User: Which surface does this nanobody cover on its target, a glyoxalase/fosfomycin resistance/dioxygenase domain-containing protein from Bacillota?

Target sequence: MKRSMMQMYVKNSAEAVELYQKAFNATIGNDWRNSDGSCAHVELNSYGQILAISESTDDIIIGNNMQFCFHFEENEAEKVNHAYEVLKDGAKIVGPIGECPFSKCMFALIDKFGVHWCIFN

Starting nanobody: QVQLVESGGGSVQAGGSLRLSCVASGDTDSIDIMGWFRQAPGKEREGVAALFTDFGRTYYADSVKGRFTVSLDNAKNTVYLQMNSLKPEDTALYYCAASRWGKGELDDVEFWRYWGQGTQVTVSA

The predicted pose of the binder on its target:
Amino acid sequence: MKRSMMQMYVKNSAEAVELYQKAFNATIGNDWRNSDGSCAHVELNSYGQILAISESTDDIIIGNNMQFCFHFEENEAEKVNHAYEVLKDGAKIVGPIGECPFSKCMFALIDKFGVHWCIFN
Amino acid sequence: QVQLVESGGGSVQAGGSLRLSCVASGDTDSIDIMGWFRQAPGKEREGVAALFTDFGRTYYADSVKGRFTVSLDNAKNTVYLQMNSLKPEDTALYYCAASRWGKGELDDVEFWRYWGQGTQVTVSA
Repeated sequence: MKRSMMQMYVKNSAEAVELYQKAFNATIGNDWRNSDGSCAHVELNSYGQILAISESTDDIIIGNNMQFCFHFEENEAEKVNHAYEVLKDGAKIVGPIGECPFSKCMFALIDKFGVHWCIFN
Repeated sequence: QVQLVESGGGSVQAGGSLRLSCVASGDTDSIDIMGWFRQAPGKEREGVAALFTDFGRTYYADSVKGRFTVSLDNAKNTVYLQMNSLKPEDTALYYCAASRWGKGELDDVEFWRYWGQGTQVTVSA
């Protein structure tokens, strides 16, 4: 296996890149755009995890069987809180940020682009 | 440096097919994207098809979608353009192009770092 990445197809992909950069302190790597500025293929590096974003040419169907999780260290609650504050606008909150049986600081949501997140320490 | 050499051009009647090949040599490990452009007489060079070499995702101009297929062989040093259902308006000098990992825009020739010499495709009515 050469590498793994989370490939996301979204509408308004340029906005999604900016949102995930803020939420996850990500750096842009490969960055190929369509002429309208939308993503042909853009790779973000977030804490060593590659997030790949492309503009969807199809209608988005939001399912319930996939979720991307970031598990931060016990002393990294501030990263969880920061991601929540950035992602929550326009999101559907599935699990509001707080303590749960396996974490002192956890949230789960579907963001404004239809991507499912579970972020916890 | 990367060198790109096209082949497979020629003349064909409308409705026919041609397969273009582009062989990359030199520092080919640095190539992240390969594609095809074309330039008809009196027109600007335009994007035809592109392929990201790592994961094989493809892009096509609307005018060729469904008729042309870009592909990469197992060695990832040769990109092909299969051109089916050719039309007289497909007549052009076809260029292979490539670029590195980094920033780019698919339809902007300025972001494509390496270019071949071109191969002529002529489609008669």

Reply: It covers a patch of strands and adjoining loops, including the target's Gly29 to Ser35, Ala40 and His41, along with Arg3, Tyr9 and Ser54. Numbering runs sequentially along each chain, with no antibody scheme. The structures here are models, so every effect on binding is a prediction too. Each trial is compared with the template, the best design so far.

User: What does p.Leu106Ser do in the binder's CDR3?

Reply: It comes out far behind in the prediction. Leu106 rests against the target's Trp32 and Ala40, and its backbone hydrogen-bonds to that of Arg33. The serine variant has no reliable docked model, probably because a small polar side chain cannot cover that nonpolar patch.

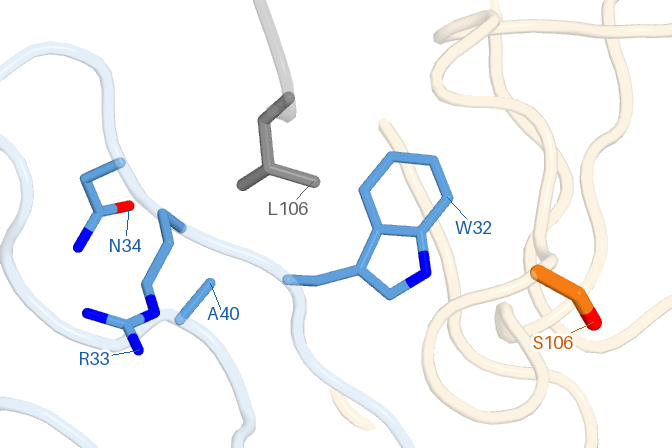
The p.Leu106Ser variant overlaid on the earlier pose near Trp32, Arg33 and Ala40, with the old side chain gray, the new one orange and target residues blue. The close-ups each come from a single predicted structure, whose polar contacts are dashed; only those that persist from model to model count as bonds in the text.

User: And p.Tyr59Asp, in CDR2?

Reply: Predicted binding is greatly reduced. The binder's Tyr59 lies against the target's Ala40 and hydrogen-bonds to its backbone. With aspartate, the binder's placement becomes uncertain. The short, charged side chain likely can neither reach that backbone nor replace the ring.

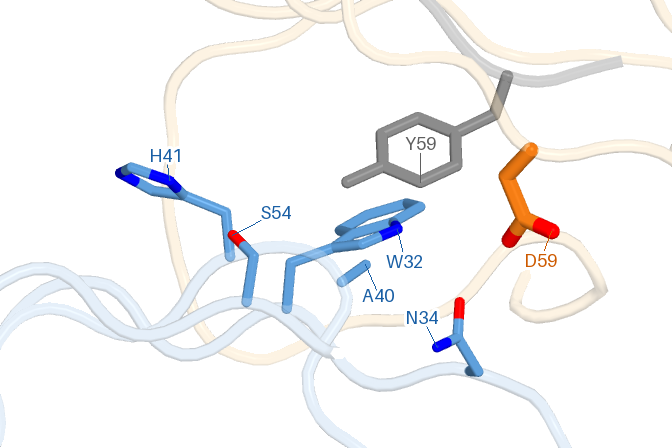
Close-up of p.Tyr59Asp with the target's Trp32, Ala40 and His41.

User: What about p.Ile33Tyr in CDR1?

Reply: It is predicted to bind much worse. The binder's Ile33 sits against the target's Trp32, and no dependable complex emerges with tyrosine. Several binder side chains already surround Trp32, so a bulky ring may not fit.

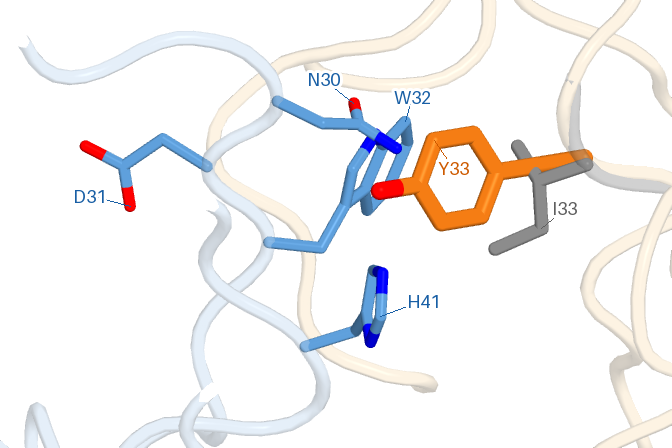
The p.Ile33Tyr variant overlaid on the earlier pose near the target's Asn30, Asp31 and Trp32.

User: How does p.Gly104Asp fare in CDR3?

Reply: This change is predicted to diminish binding sharply. The binder's Gly104 forms backbone hydrogen bonds with the backbone of the target's Asp31 and Arg33, and the variant cannot be placed with confidence. A side chain may disturb that close pairing, and a negative charge near Asp31 could add to the cost.

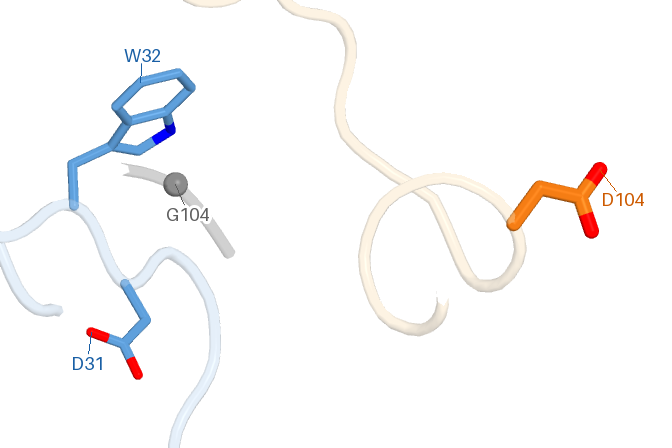
The p.Gly104Asp variant overlaid on the earlier pose beside the target's Asp31 and Trp32.

User: What happens next door with p.Glu105Ile?

Reply: It comes out ahead in the prediction and becomes the template. The binder's Glu105 lies against the target's Ser35, whereas isoleucine only grazes Trp32 through Ser35, so the contacts don't explain the gain. Isoleucine's branch near the backbone may favor the extended shape in which its neighbors pair with the target.

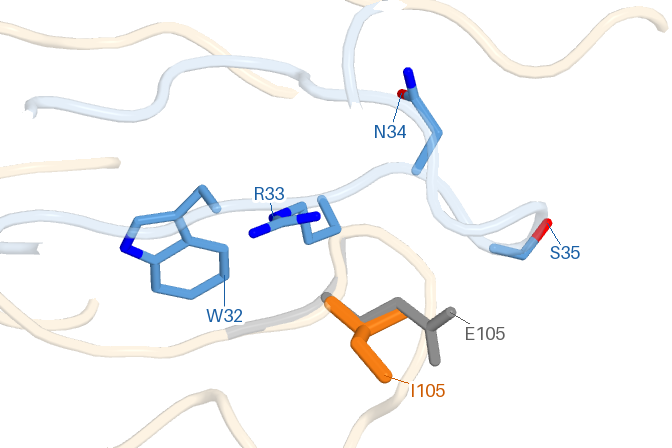
Close-up of p.Glu105Ile with the target's Trp32, Arg33, Asn34 and Ser35.

User: With Ile105 in place, what does p.Gly104Leu do?

Reply: Predicted binding is reduced. Leucine keeps the backbone bonds to the target's Asp31 and Arg33, and both it and the binder's Asp32 gain contact with the target's Trp32. However, the binder's Ser99 and Trp112 lose their hold on that ring, suggesting that the added bulk displaces existing packing.

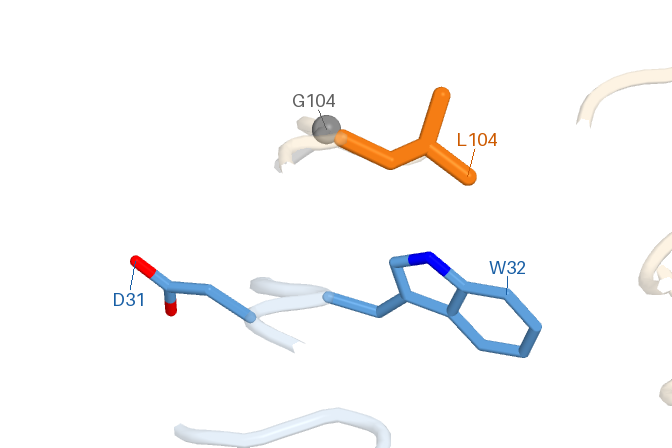
Close-up of p.Gly104Leu with the target's Asp31 and Trp32.

User: And p.Ile105Leu?

Reply: The variant is predicted to bind worse. Leucine settles against the target's Arg33, which isoleucine only brushes, but the binder's Asp107 loses a hydrogen bond to the target's Ser35. Since these side chains are isomers, shape appears to matter beyond hydrophobicity.

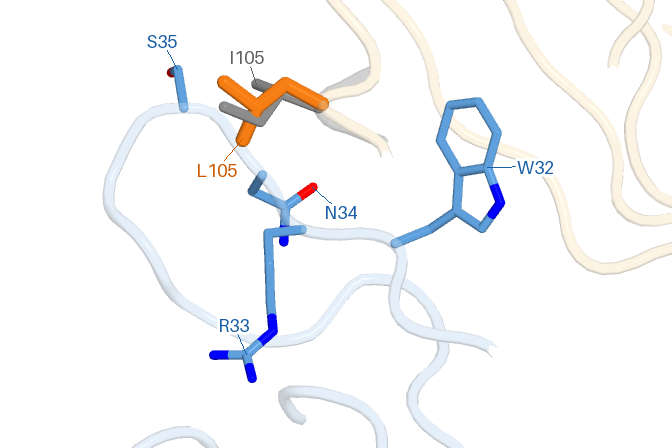
Close-up of p.Ile105Leu with the target's Trp32 through Ser35.

User: What about p.Ile105Asp?

Reply: It falls far behind in the prediction. Isoleucine's light touch on the target's Trp32 through Ser35 gives way to an unreliable model of the complex. The starting glutamate is also negative, so charge alone seems an incomplete explanation. Aspartate holds its charge closer to the backbone and tends to suit extended conformations poorly.

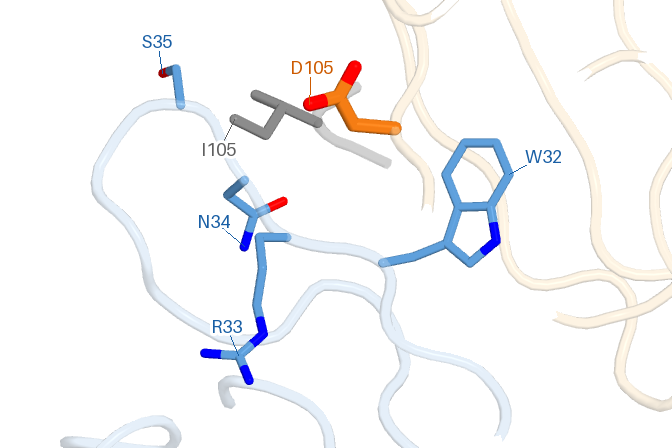
Close-up of p.Ile105Asp with the target's Trp32 through Ser35.

User: How do p.Phe52Tyr and p.Tyr59Phe do together in CDR2?

Reply: The pair is predicted to diminish binding. The binder's Phe52 contacts the target's Trp32, Ala40 and His41, while tyrosine there loses Ala40. Phe59 still rests on Ala40 but lacks the hydroxyl that bonds to its backbone. Either loss could matter, and this trial cannot separate them.

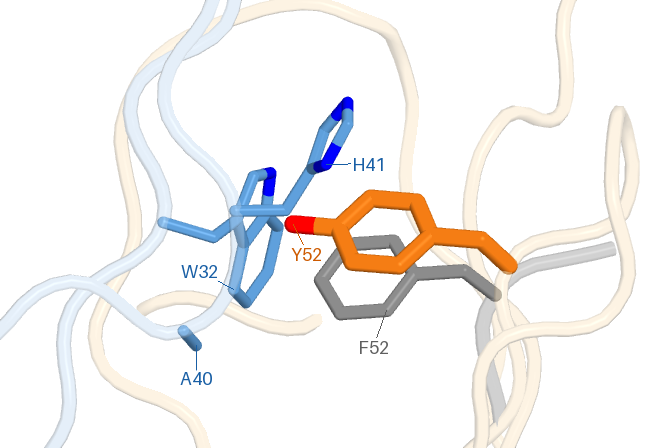
Close-up of p.Phe52Tyr with the target's Trp32, Ala40 and His41.

User: What does p.Arg57Lys do in the same loop?

Reply: Predicted binding is essentially unchanged, and the template keeps arginine. The binder's Arg57 lies against the target's Tyr9 and hydrogen-bonds to it and to the backbone of Glu55. Lysine bonds to His41 and Ser54 instead, while the binder's Phe52 loses contact with Ala40. This polar area seems to offer alternative partners for a long, positive side chain.

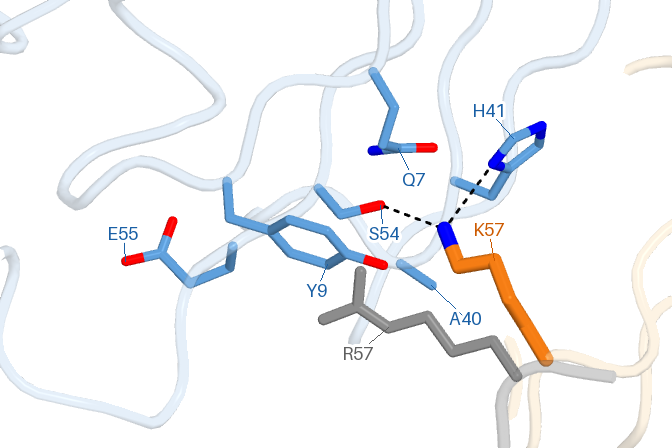
Close-up of p.Arg57Lys with the target's Tyr9, His41, Ser54 and Glu55.

User: And p.Asp54Glu in CDR2 with p.Phe111Tyr in CDR3?

Reply: Together they are predicted to boost binding, and both enter the template. The binder's Glu54 keeps aspartate's salt bridge to the target's Arg3, though it comes near the like-charged Glu43. Tyr111 rests against the target's Trp32, which phenylalanine hardly reaches. That closer packing may help, but neither change is tested alone.

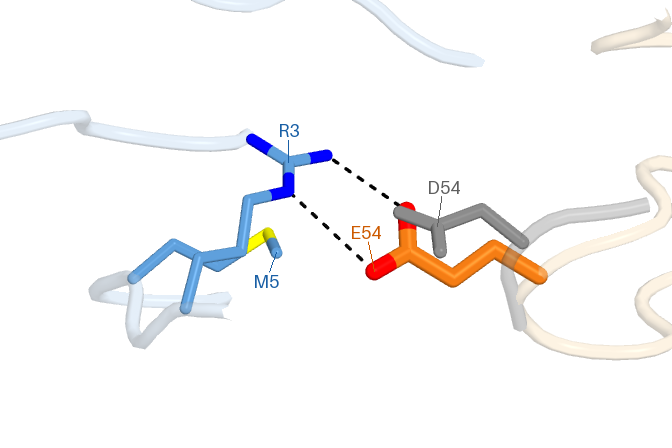
Close-up of p.Asp54Glu with the target's Arg3 and Met5.

User: What happens with p.Phe52Gly plus p.Ile105Tyr?

Reply: This variant is predicted to bind far worse, with no trustworthy docked arrangement. Glycine removes the ring that meets the target's Trp32, Ala40 and His41, while tyrosine adds bulk where isoleucine skims Trp32 through Ser35. A cavity, a distorted loop or both could be responsible.

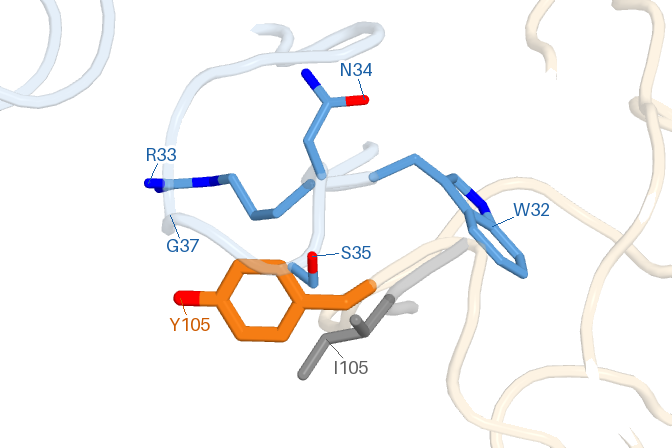
The p.Ile105Tyr change overlaid on the earlier pose near the target's Trp32 through Ser35.

User: How does p.Gly104Phe fare?

Reply: Predicted binding is severely reduced. Glycine pairs with the backbone of the target's Asp31 and Arg33, but phenylalanine leaves the binder without a credible position. Taken with aspartate and leucine, this suggests there is little room for a side chain here.

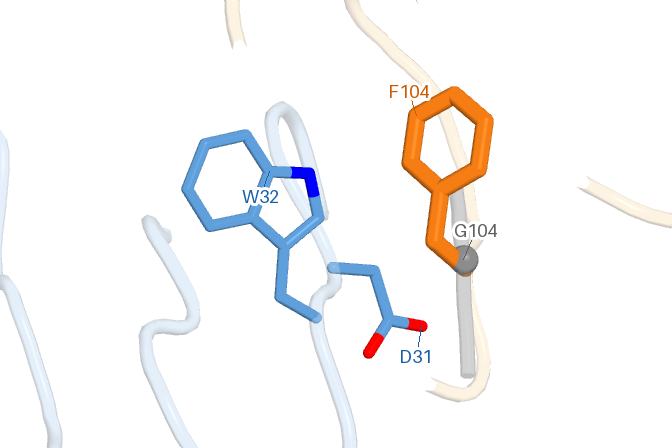
Close-up of p.Gly104Phe with the target's Asp31 and Trp32.

User: What about p.Asp107Glu in CDR3?

Reply: It comes out about level in the prediction, so aspartate stays. In this comparison the binder's Asp107 only just reaches the target's Ser35. Glutamate contacts Asn34 and Ser35 and hydrogen-bonds to the latter's backbone. These additions bring no clear gain, perhaps because they cost a longer side chain its flexibility.

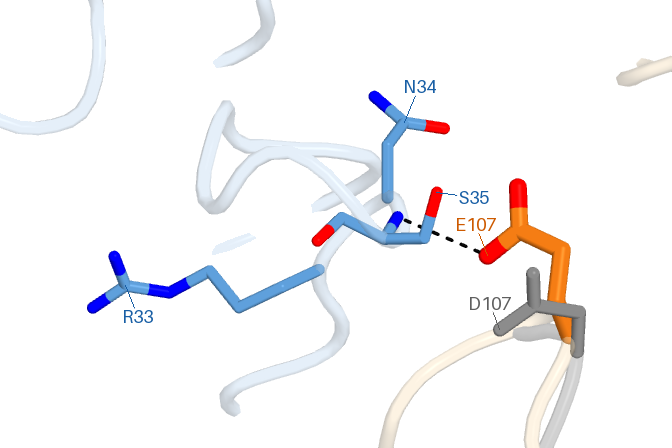
Close-up of p.Asp107Glu with the target's Arg33, Asn34 and Ser35.

User: And p.Trp101Arg, also in CDR3?

Reply: Predicted binding is improved, and the change joins the template. The binder's Trp101 lies on the target's Gly29 and Asn30. Arginine keeps the Asn30 contact and forms a salt bridge with Glu43. That pairing plausibly outweighs its proximity to the target's positive Arg3 and the loss of a hydrogen bond between the binder's Gly102 backbone and the target's Trp32.

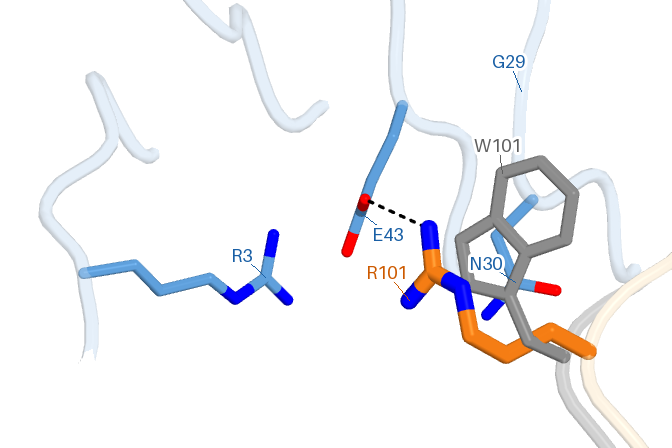
Close-up of p.Trp101Arg with the target's Arg3, Gly29, Asn30 and Glu43.

User: Which design is best overall?

Reply: The one carrying p.Asp54Glu, p.Trp101Arg, p.Glu105Ile and p.Phe111Tyr. It is predicted to bind far better than the starting nanobody, and its interface is modeled with confidence.

Final nanobody: QVQLVESGGGSVQAGGSLRLSCVASGDTDSIDIMGWFRQAPGKEREGVAALFTEFGRTYYADSVKGRFTVSLDNAKNTVYLQMNSLKPEDTALYYCAASRRGKGILDDVEYWRYWGQGTQVTVSA

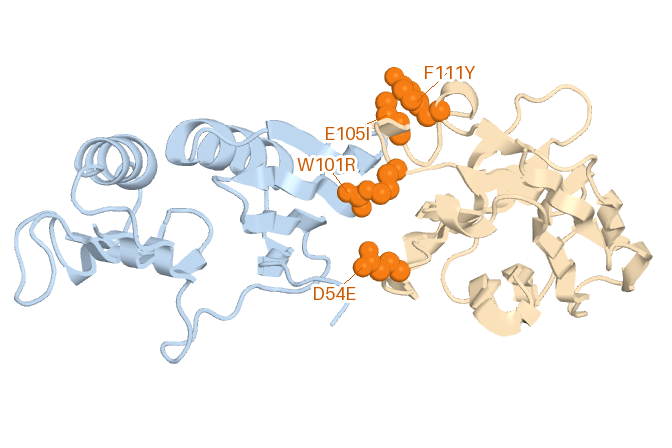
The whole final complex, with the target pale blue, the binder pale orange and side chains that differ from the start as orange spheres.

User: What does this target want from a binder?

Reply: The predictions favor close, largely hydrophobic packing around the target's Trp32 and Ala40. The binder supplies it through aliphatic Ile33 and Leu106 and aromatic Phe52, Tyr59, Tyr111 and Trp112, with Tyr59 also bonding to the Ala40 backbone. They also favor backbone pairing along the target's Asp31 to Arg33, with glycine at binder position 104 and isoleucine at 105.

Around that core, the favored design matches charges, with an acid at binder position 54 for the target's Arg3 and arginine at 101 for its Glu43. Position 57 accepts arginine or lysine, and 107 either acid.

The predictions argue against replacing the binder's Leu106 or Tyr59 with the small polar residues tried, putting a large ring at 33, adding a side chain at 104, or using leucine or aspartate at 105. Both paired changes that replace Phe52 also fare worse, though its share of the loss is unknown.